User: The target is [ribosomal protein bS18]-alanine N-acetyltransferase from Flexilinea flocculi.

Target sequence: MIPEDISEVFRIDAQTAALYWPESSYHFETERNDASRCWVAVNENGSILGFLILWLIVDEIHVANFAVHPEYQNQGIGTALLIHGLINAWEEGARVSFLEVRASNLSAIHIYQKLGYEPVGIRKNYYQDNHEDAIMMNLESEAYTKIYNQQE

Starting minibinder: RDRVEELLAQVADRVDPADLAEAARLARKALAHLRELGKEPKIRLIGGILEVEADGEPTAIRPGPRPPAR

Folding the sequences together gives this model.
Amino acid sequence: MIPEDISEVFRIDAQTAALYWPESSYHFETERNDASRCWVAVNENGSILGFLILWLIVDEIHVANFAVHPEYQNQGIGTALLIHGLINAWEEGARVSFLEVRASNLSAIHIYQKLGYEPVGIRKNYYQDNHEDAIMMNLESEAYTKIYNQQE
Amino acid sequence: RDRVEELLAQVADRVDPADLAEAARLARKALAHLRELGKEPKIRLIGGILEVEADGEPTAIRPGPRPPAR
């Protein structure tokens, strides 16, 4: 992700989330946060199909934000983007991954479980828009290693 | 009382205890790692964000709920 991508990324976030990041947060993560690993999926025309914000802290890779444009959902783009980010983070020393996801977001939970993430807890009333619970999910080192070893 | 606890005390009334504990854990991990690399890291709280920094490259740690992954 480069600064020129941010307006498109912000628009995708704003149209796919009830609680979305301010545009200035994308500038901060892209330009100021050394822990940040920011990815975009693009088509042959350079249009942004989705984005992924990761935070790398020593051996931990945290999924901070992640979305696919509504017109391109359910085409494997999100799965491919997440795998790409996880593989690159592995090469920088990541060995475990953490995320929170809305309890109602069954399609995202399915994608995470298929990759080997497992639920490990619940944060009650985590999301401030509707007080929905967050499911905490971890990708442990064995499952993460399988993702890296299966790359081509 | 260490520096991480001093800084997090400044936001403790606005941040859930579990999120304070997680922010403290991550900050201590980052500090320890930079020290193992032979660096002299600094930590400060700016706008509610912990910044762990060595050589002008800050790692930001947000005490509080993260924006949701989808």

Every structure and outcome here is computed, with nothing measured in a lab.

Is the binder change Arg25→Gln enhancing, neutral or detrimental for affinity?

Model: It is predicted to be strongly detrimental. Arg25, in the binder's second helix, forms a salt bridge with target Glu60. With neutral glutamine the binder cannot be placed reliably, which suggests the charge pair helps anchor it.

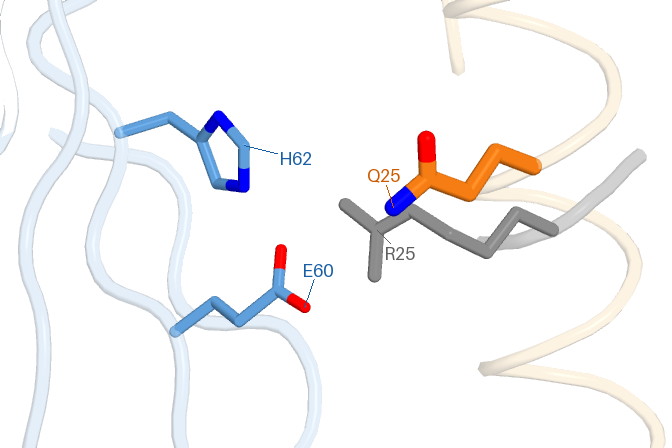
Arg25→Gln, with the old side chain gray, the new one orange, and target Glu60 and His62 blue. Dashes in these pictures mark polar contacts in a single prediction; only those that persist from model to model count as bonds in the text.

User: How does Lys29→Ile/Pro65→Phe/Pro67→Phe bind compared with the incumbent, still the starting design?

Model: Far more weakly, by prediction. Lys29, also in the second helix, pairs with target Asp59 and Glu60, while the tail prolines rest against target Tyr126 and Trp21. The mutant has no dependable pose, and the blame cannot be apportioned.

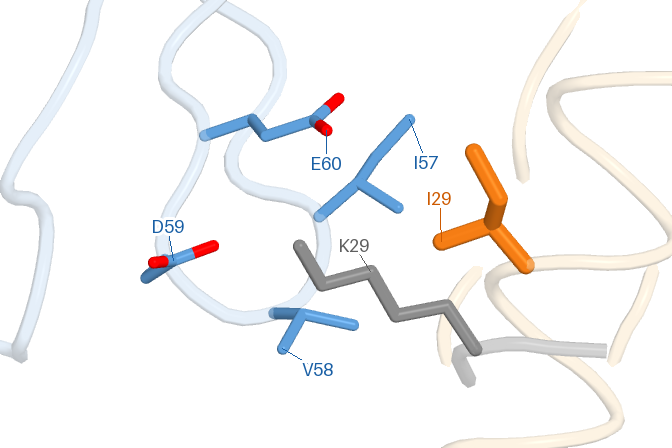
Lys29→Ile beside target Val58, Asp59 and Glu60.

User: Does Lys29→Gln/Glu51→Met/Arg70→Asn improve, impair or maintain binding?

Model: It is expected to impair binding severely, leaving the pose uncertain. Glu51, in the second strand, only grazes target Phe28, but Lys29 loses its charge, as does terminal Arg70, the partner of target Asp13. Either loss might matter.

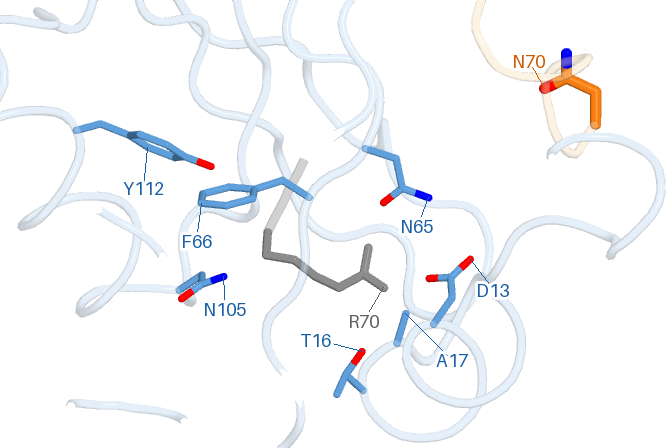
Arg70→Asn overlaid on the earlier pose, near target Asp13, Thr16 and Asn65.

User: Is Leu26→Arg/Pro65→Ala/Arg66→Trp an upgrade?

Model: No, it's a predicted downgrade. Arg26 keeps leucine's contacts with target Ile57 and His62, adding a hydrogen bond, but Ala65 scarcely reaches target Tyr126. Trp66 trades arginine's links to target Trp55, His62, Glu100 and Tyr126 for a backbone hydrogen bond to Trp21. These effects cannot be separated.

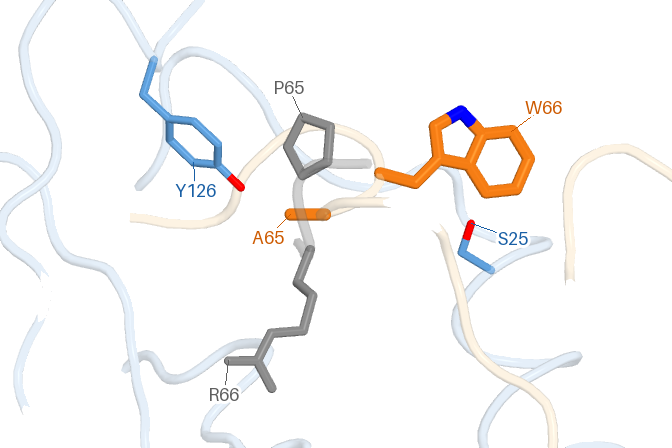
Pro65→Ala/Arg66→Trp near target Ser25 and Tyr126, with the old binder overlaid on the new pose.

User: Give a verdict on Arg25→Gln/Arg62→Tyr/Arg66→Ile: tighter, looser or the same?

Model: Much looser, as modelled, with no trustworthy placement. These arginines pair with target Glu60, Glu29 and Glu100, respectively. Arg25→Gln is very damaging alone, so this says little about the other changes.

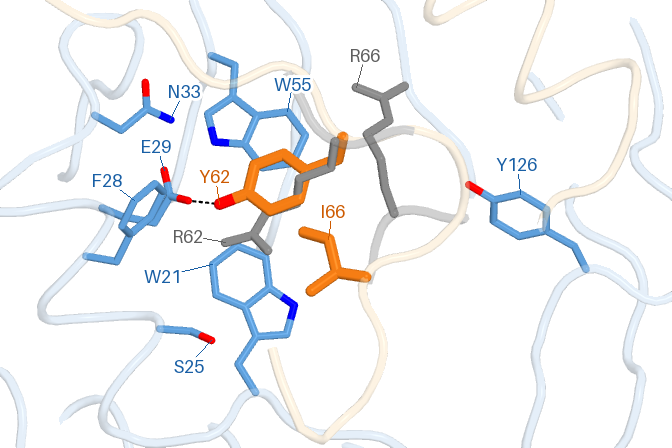
Arg62→Tyr/Arg66→Ile near target Glu29, Trp55 and Tyr126.

User: How would you classify Lys29→Glu/Ile61→Asn/Arg70→Lys?

Model: Strongly detrimental in the prediction, with the pose unresolved. Glu29 would face target Asp59 and Glu60, so repulsion is plausible. Ile61 only brushes target Ile57, but lysine may also fail to reproduce Arg70's hydrogen bonds to target Thr16 and Asn65.

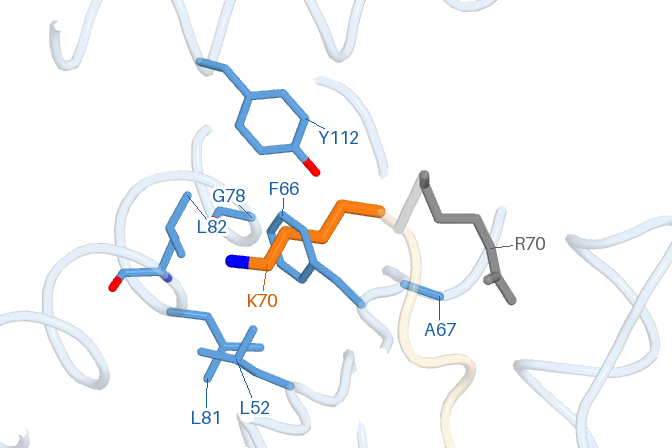
Arg70→Lys overlaid on the earlier pose, near target Phe66, Ala67 and Tyr112.

User: How does Arg66→Leu compare with the incumbent?

Model: It is predicted to bind about equally, so the starting design stays. Leucine still lies against target Trp55 but gives up the Glu100 salt bridge and the hydrogen bonds to His62 and Tyr126. Those polar contacts appear dispensable.

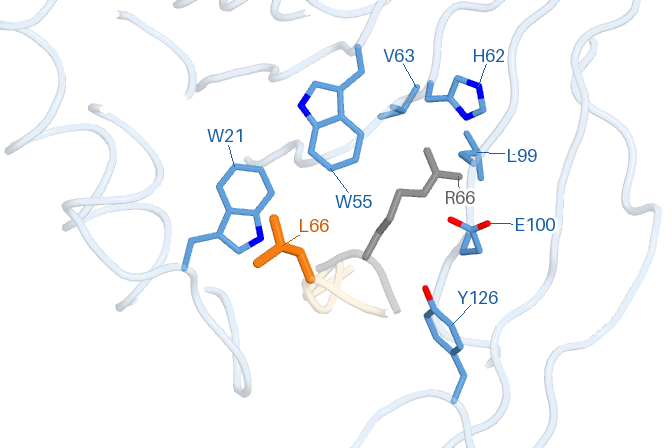
Arg66→Leu among target Trp55, His62 and Glu100.

User: What is your estimate for Arg1→Met/Ala18→Glu?

Model: It is expected to improve binding and becomes the incumbent. Neither original residue holds a steady target contact, nor does Met1, but Glu18 in the second helix forms a salt bridge with target Arg123. That may contribute, though neither change is tested alone.

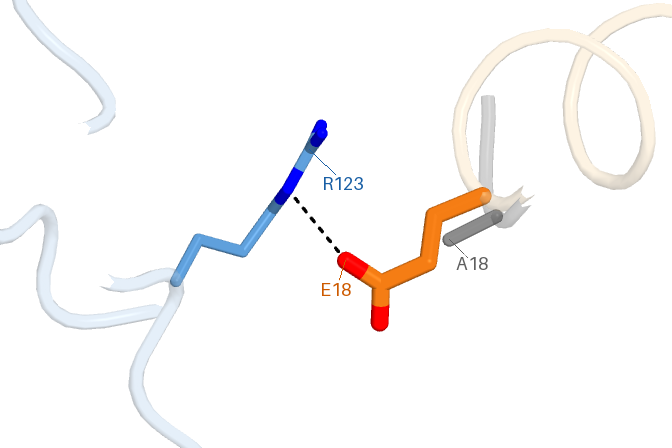
Ala18→Glu beside target Arg123.

User: Is Lys29→Asn an upgrade over that incumbent?

Model: No, it's a large predicted downgrade, without a reliable pose. Short, neutral asparagine probably cannot replace lysine's reach along target Val58 to Asp59 and Glu60. Losing Lys29 could therefore explain the earlier mutants that replace it.

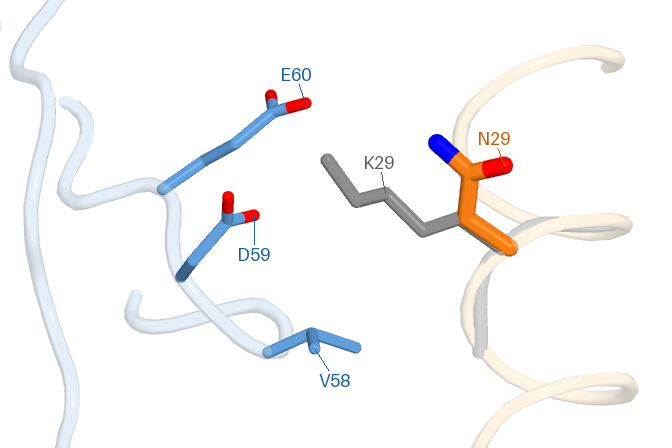
Lys29→Asn overlaid on the earlier pose, near target Val58, Asp59 and Glu60.

User: Tighter, looser or the same for Pro58→Leu?

Model: Much tighter, by prediction, and it is carried forward. Proline, in the binder's third strand, already shares a backbone hydrogen bond with target Asp34. Leucine extends the backbone bonding at target Asp34 and Ala35, plausibly because it supplies the amide hydrogen that proline lacks and lets the strand adjust.

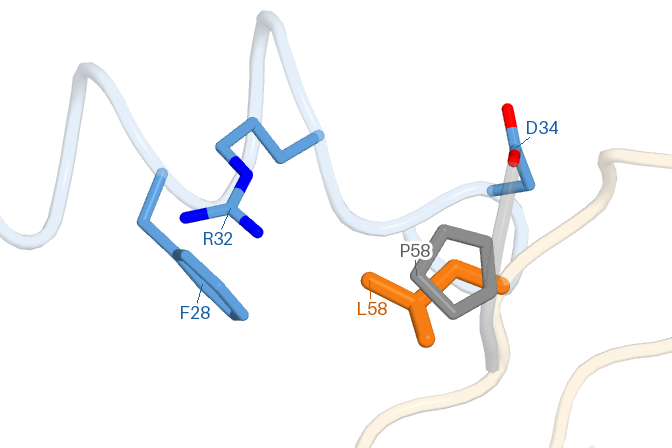
Pro58→Leu near target Phe28, Arg32 and Asp34.

User: Classify the effect of Val11→Ile.

Model: Neutral, as computed, so it is not kept. Neither residue steadily touches the target from this position in the first helix. Leu58's backbone bond to target Ala35 disappears, suggesting that bond is not essential.

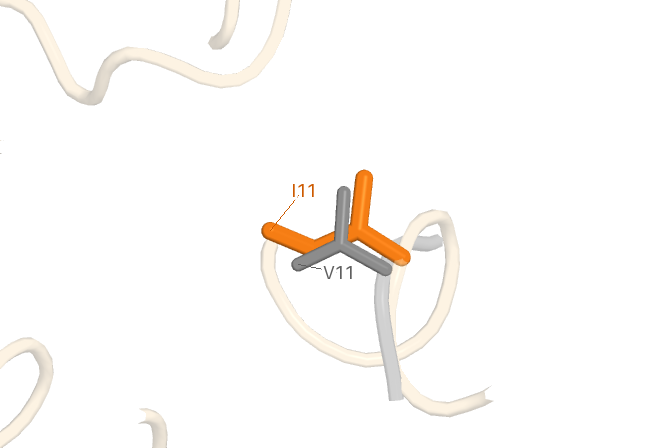
Val11→Ile, with no target residue close enough to draw.

User: Describe how Asp16→Glu/Ala60→Leu/Ala69→Leu binds relative to the incumbent.

Model: It is modelled to bind more weakly. Glu16 loses aspartate's salt bridge to target Arg123, Leu60 keeps alanine's contacts with target Phe28 and Asn33, and Leu69 gains packing against target Trp21 and Asn65. The lost bridge or the added bulk could be responsible.

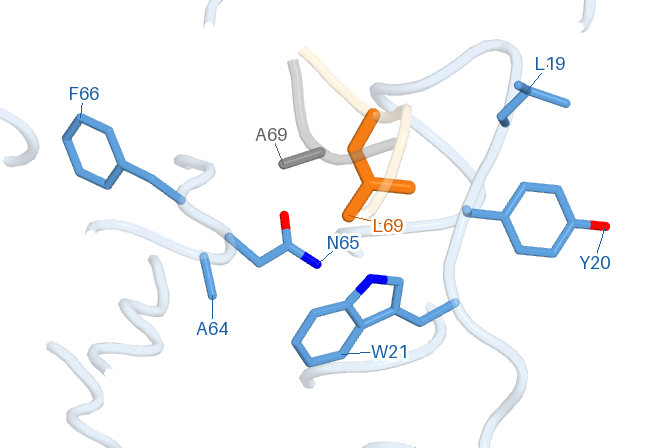
Ala69→Leu near target Leu19, Trp21 and Asn65.

User: Would Glu57→Lys improve, impair or maintain binding?

Model: It is expected to maintain it, and the incumbent stays. Both side chains sit against target Asp34 from the third strand. Lysine forms no salt bridge there, so charge seems to matter little.

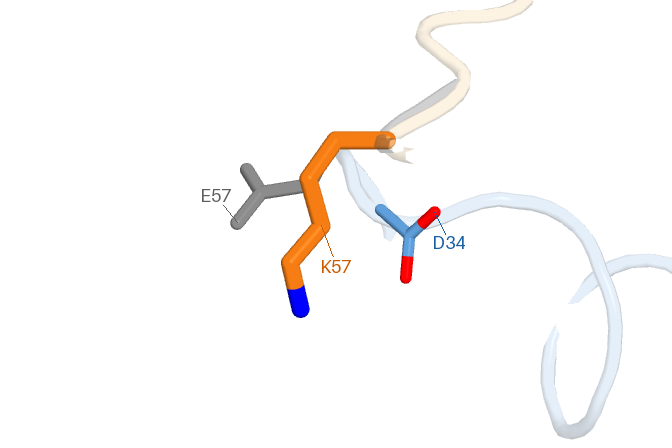
Glu57→Lys beside target Asp34.

User: Is Leu26→Tyr/Glu57→Pro an upgrade?

Model: No, it's a steep predicted downgrade, with no convincing docking. Tyrosine may crowd leucine's place against target Ile57 and His62, or proline may distort the strand beside target Asp34.

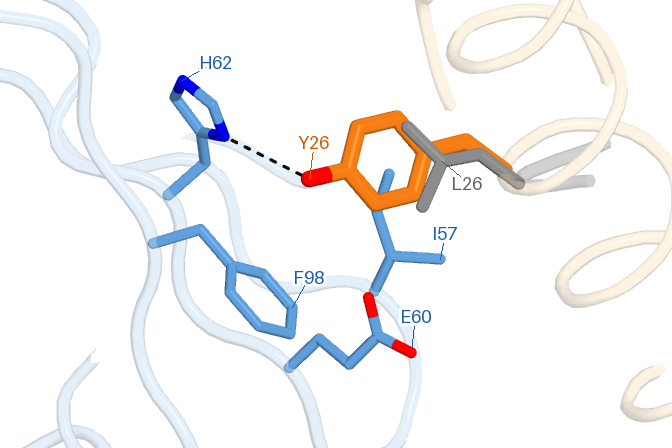
Leu26→Tyr near target Ile57, His62 and Phe98.

User: What is the verdict on Asp19→Ser/Arg66→Pro/Pro67→Gln?

Model: About the same predicted binding, so nothing is kept. Ser19 replaces the salt bridge to target Arg123 with a hydrogen bond, Pro66 sheds arginine's network, and position 67 shifts from target Trp21 to Leu19. Arg66 again looks optional.

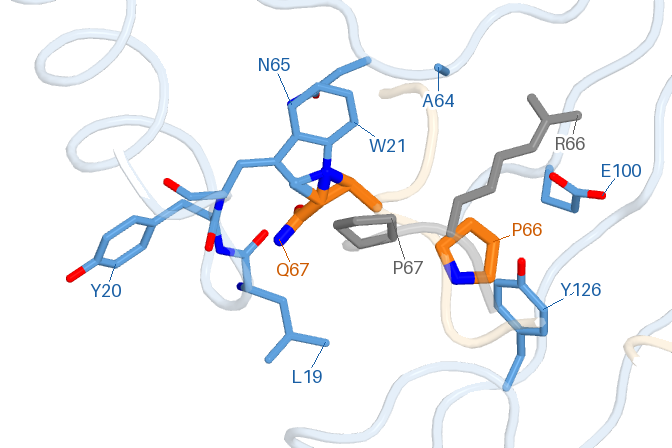
Arg66→Pro/Pro67→Gln near target Leu19, Trp21 and Tyr126.

User: Is Arg25→Leu enhancing, neutral or detrimental?

Model: Detrimental, by prediction. The salt bridge to target Glu60 goes, and leucine finds no lasting contact in return. As with glutamine, the missing charge pair is the likely cause.

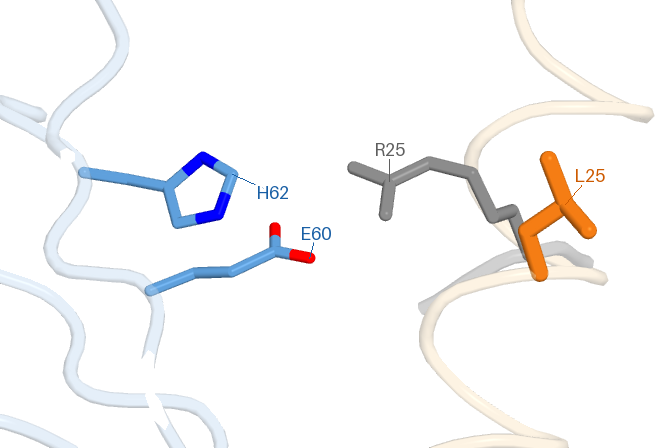
Arg25→Leu near target Glu60 and His62.

User: How does Glu18→Lys/Leu58→Met/Arg70→Leu compare with the incumbent?

Model: It is predicted to bind more tightly and takes over. Met58 keeps the backbone bonds to target Asp34 and adds packing against Phe28 and Arg32. Nearby, binder Ile49 and Arg62 meet target Phe28, and binder Glu51 pairs with target Arg32. Leu70 exchanges arginine's links to target Asp13 and Thr16 for a nonpolar seat against Phe66, Ala67 and Ala108.

Lys18, however, replaces a salt bridge with a like charge beside target Arg123. The added packing may outweigh that, but no change earns the credit alone.

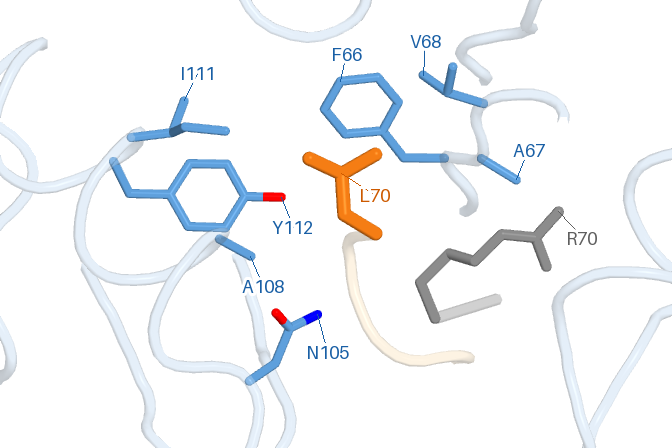
Arg70→Leu near target Phe66, Ala67 and Ala108, with the old binder overlaid on the new pose.

User: Estimate the effect of Arg25→Lys/Leu26→Asn.

Model: It is expected to impair binding. Lys25 stays positive but hardly reaches target Glu60, while Asn26 keeps contact with target Ile57 and loses His62. Shorter reach, poorer packing or both may be at work.

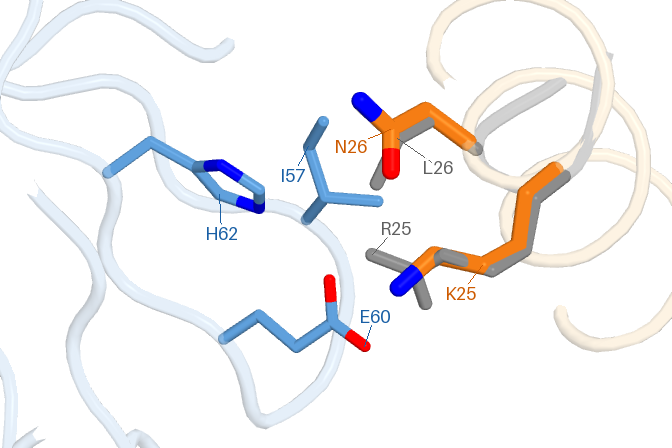
Arg25→Lys/Leu26→Asn near target Ile57, Glu60 and His62.

User: Which design is best overall?

Model: The one carrying Arg1→Met/Ala18→Lys/Pro58→Met/Arg70→Leu. It has a confidently modelled interface and is predicted to bind far better than the start.

Final sequence: MDRVEELLAQVADRVDPKDLAEAARLARKALAHLRELGKEPKIRLIGGILEVEADGEMTAIRPGPRPPAL

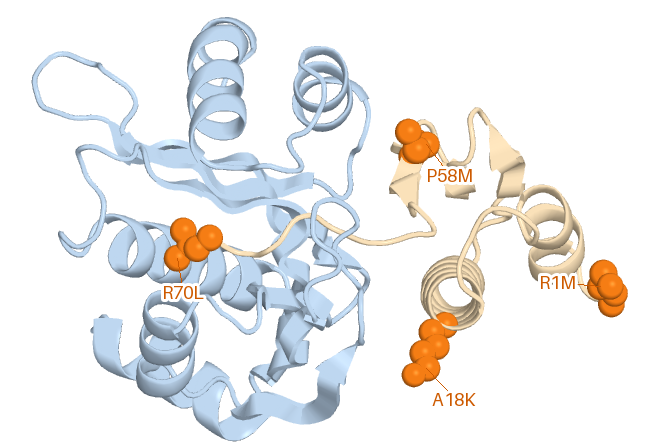
The final complex, with the target pale blue, the binder pale orange and side chains that differ from the start as orange spheres.

User: What does this target want from a binder?

Model: The predictions favor long, positive side chains facing target Asp59 and Glu60, namely binder Arg25 and Lys29. Between them, Leu26 seems to suit target Ile57 and His62, though its replacements all come with other changes.

They also favor leucine or methionine over proline at binder position 58, with the backbone bonded to target Asp34. Nonpolar packing from Met58 against target Phe28, and from Leu70 against target Phe66, Ala67 and Ala108, is supported only in combination.

Binder Arg66 and the charge at 57 look negotiable, and position 18 appears in improved designs with either charge. The predictions argue most clearly against neutralizing or shortening binder residues 25 and 29, and more tentatively against tyrosine or polar residues at 26, proline at 57, and extra bulk at 60 and 69.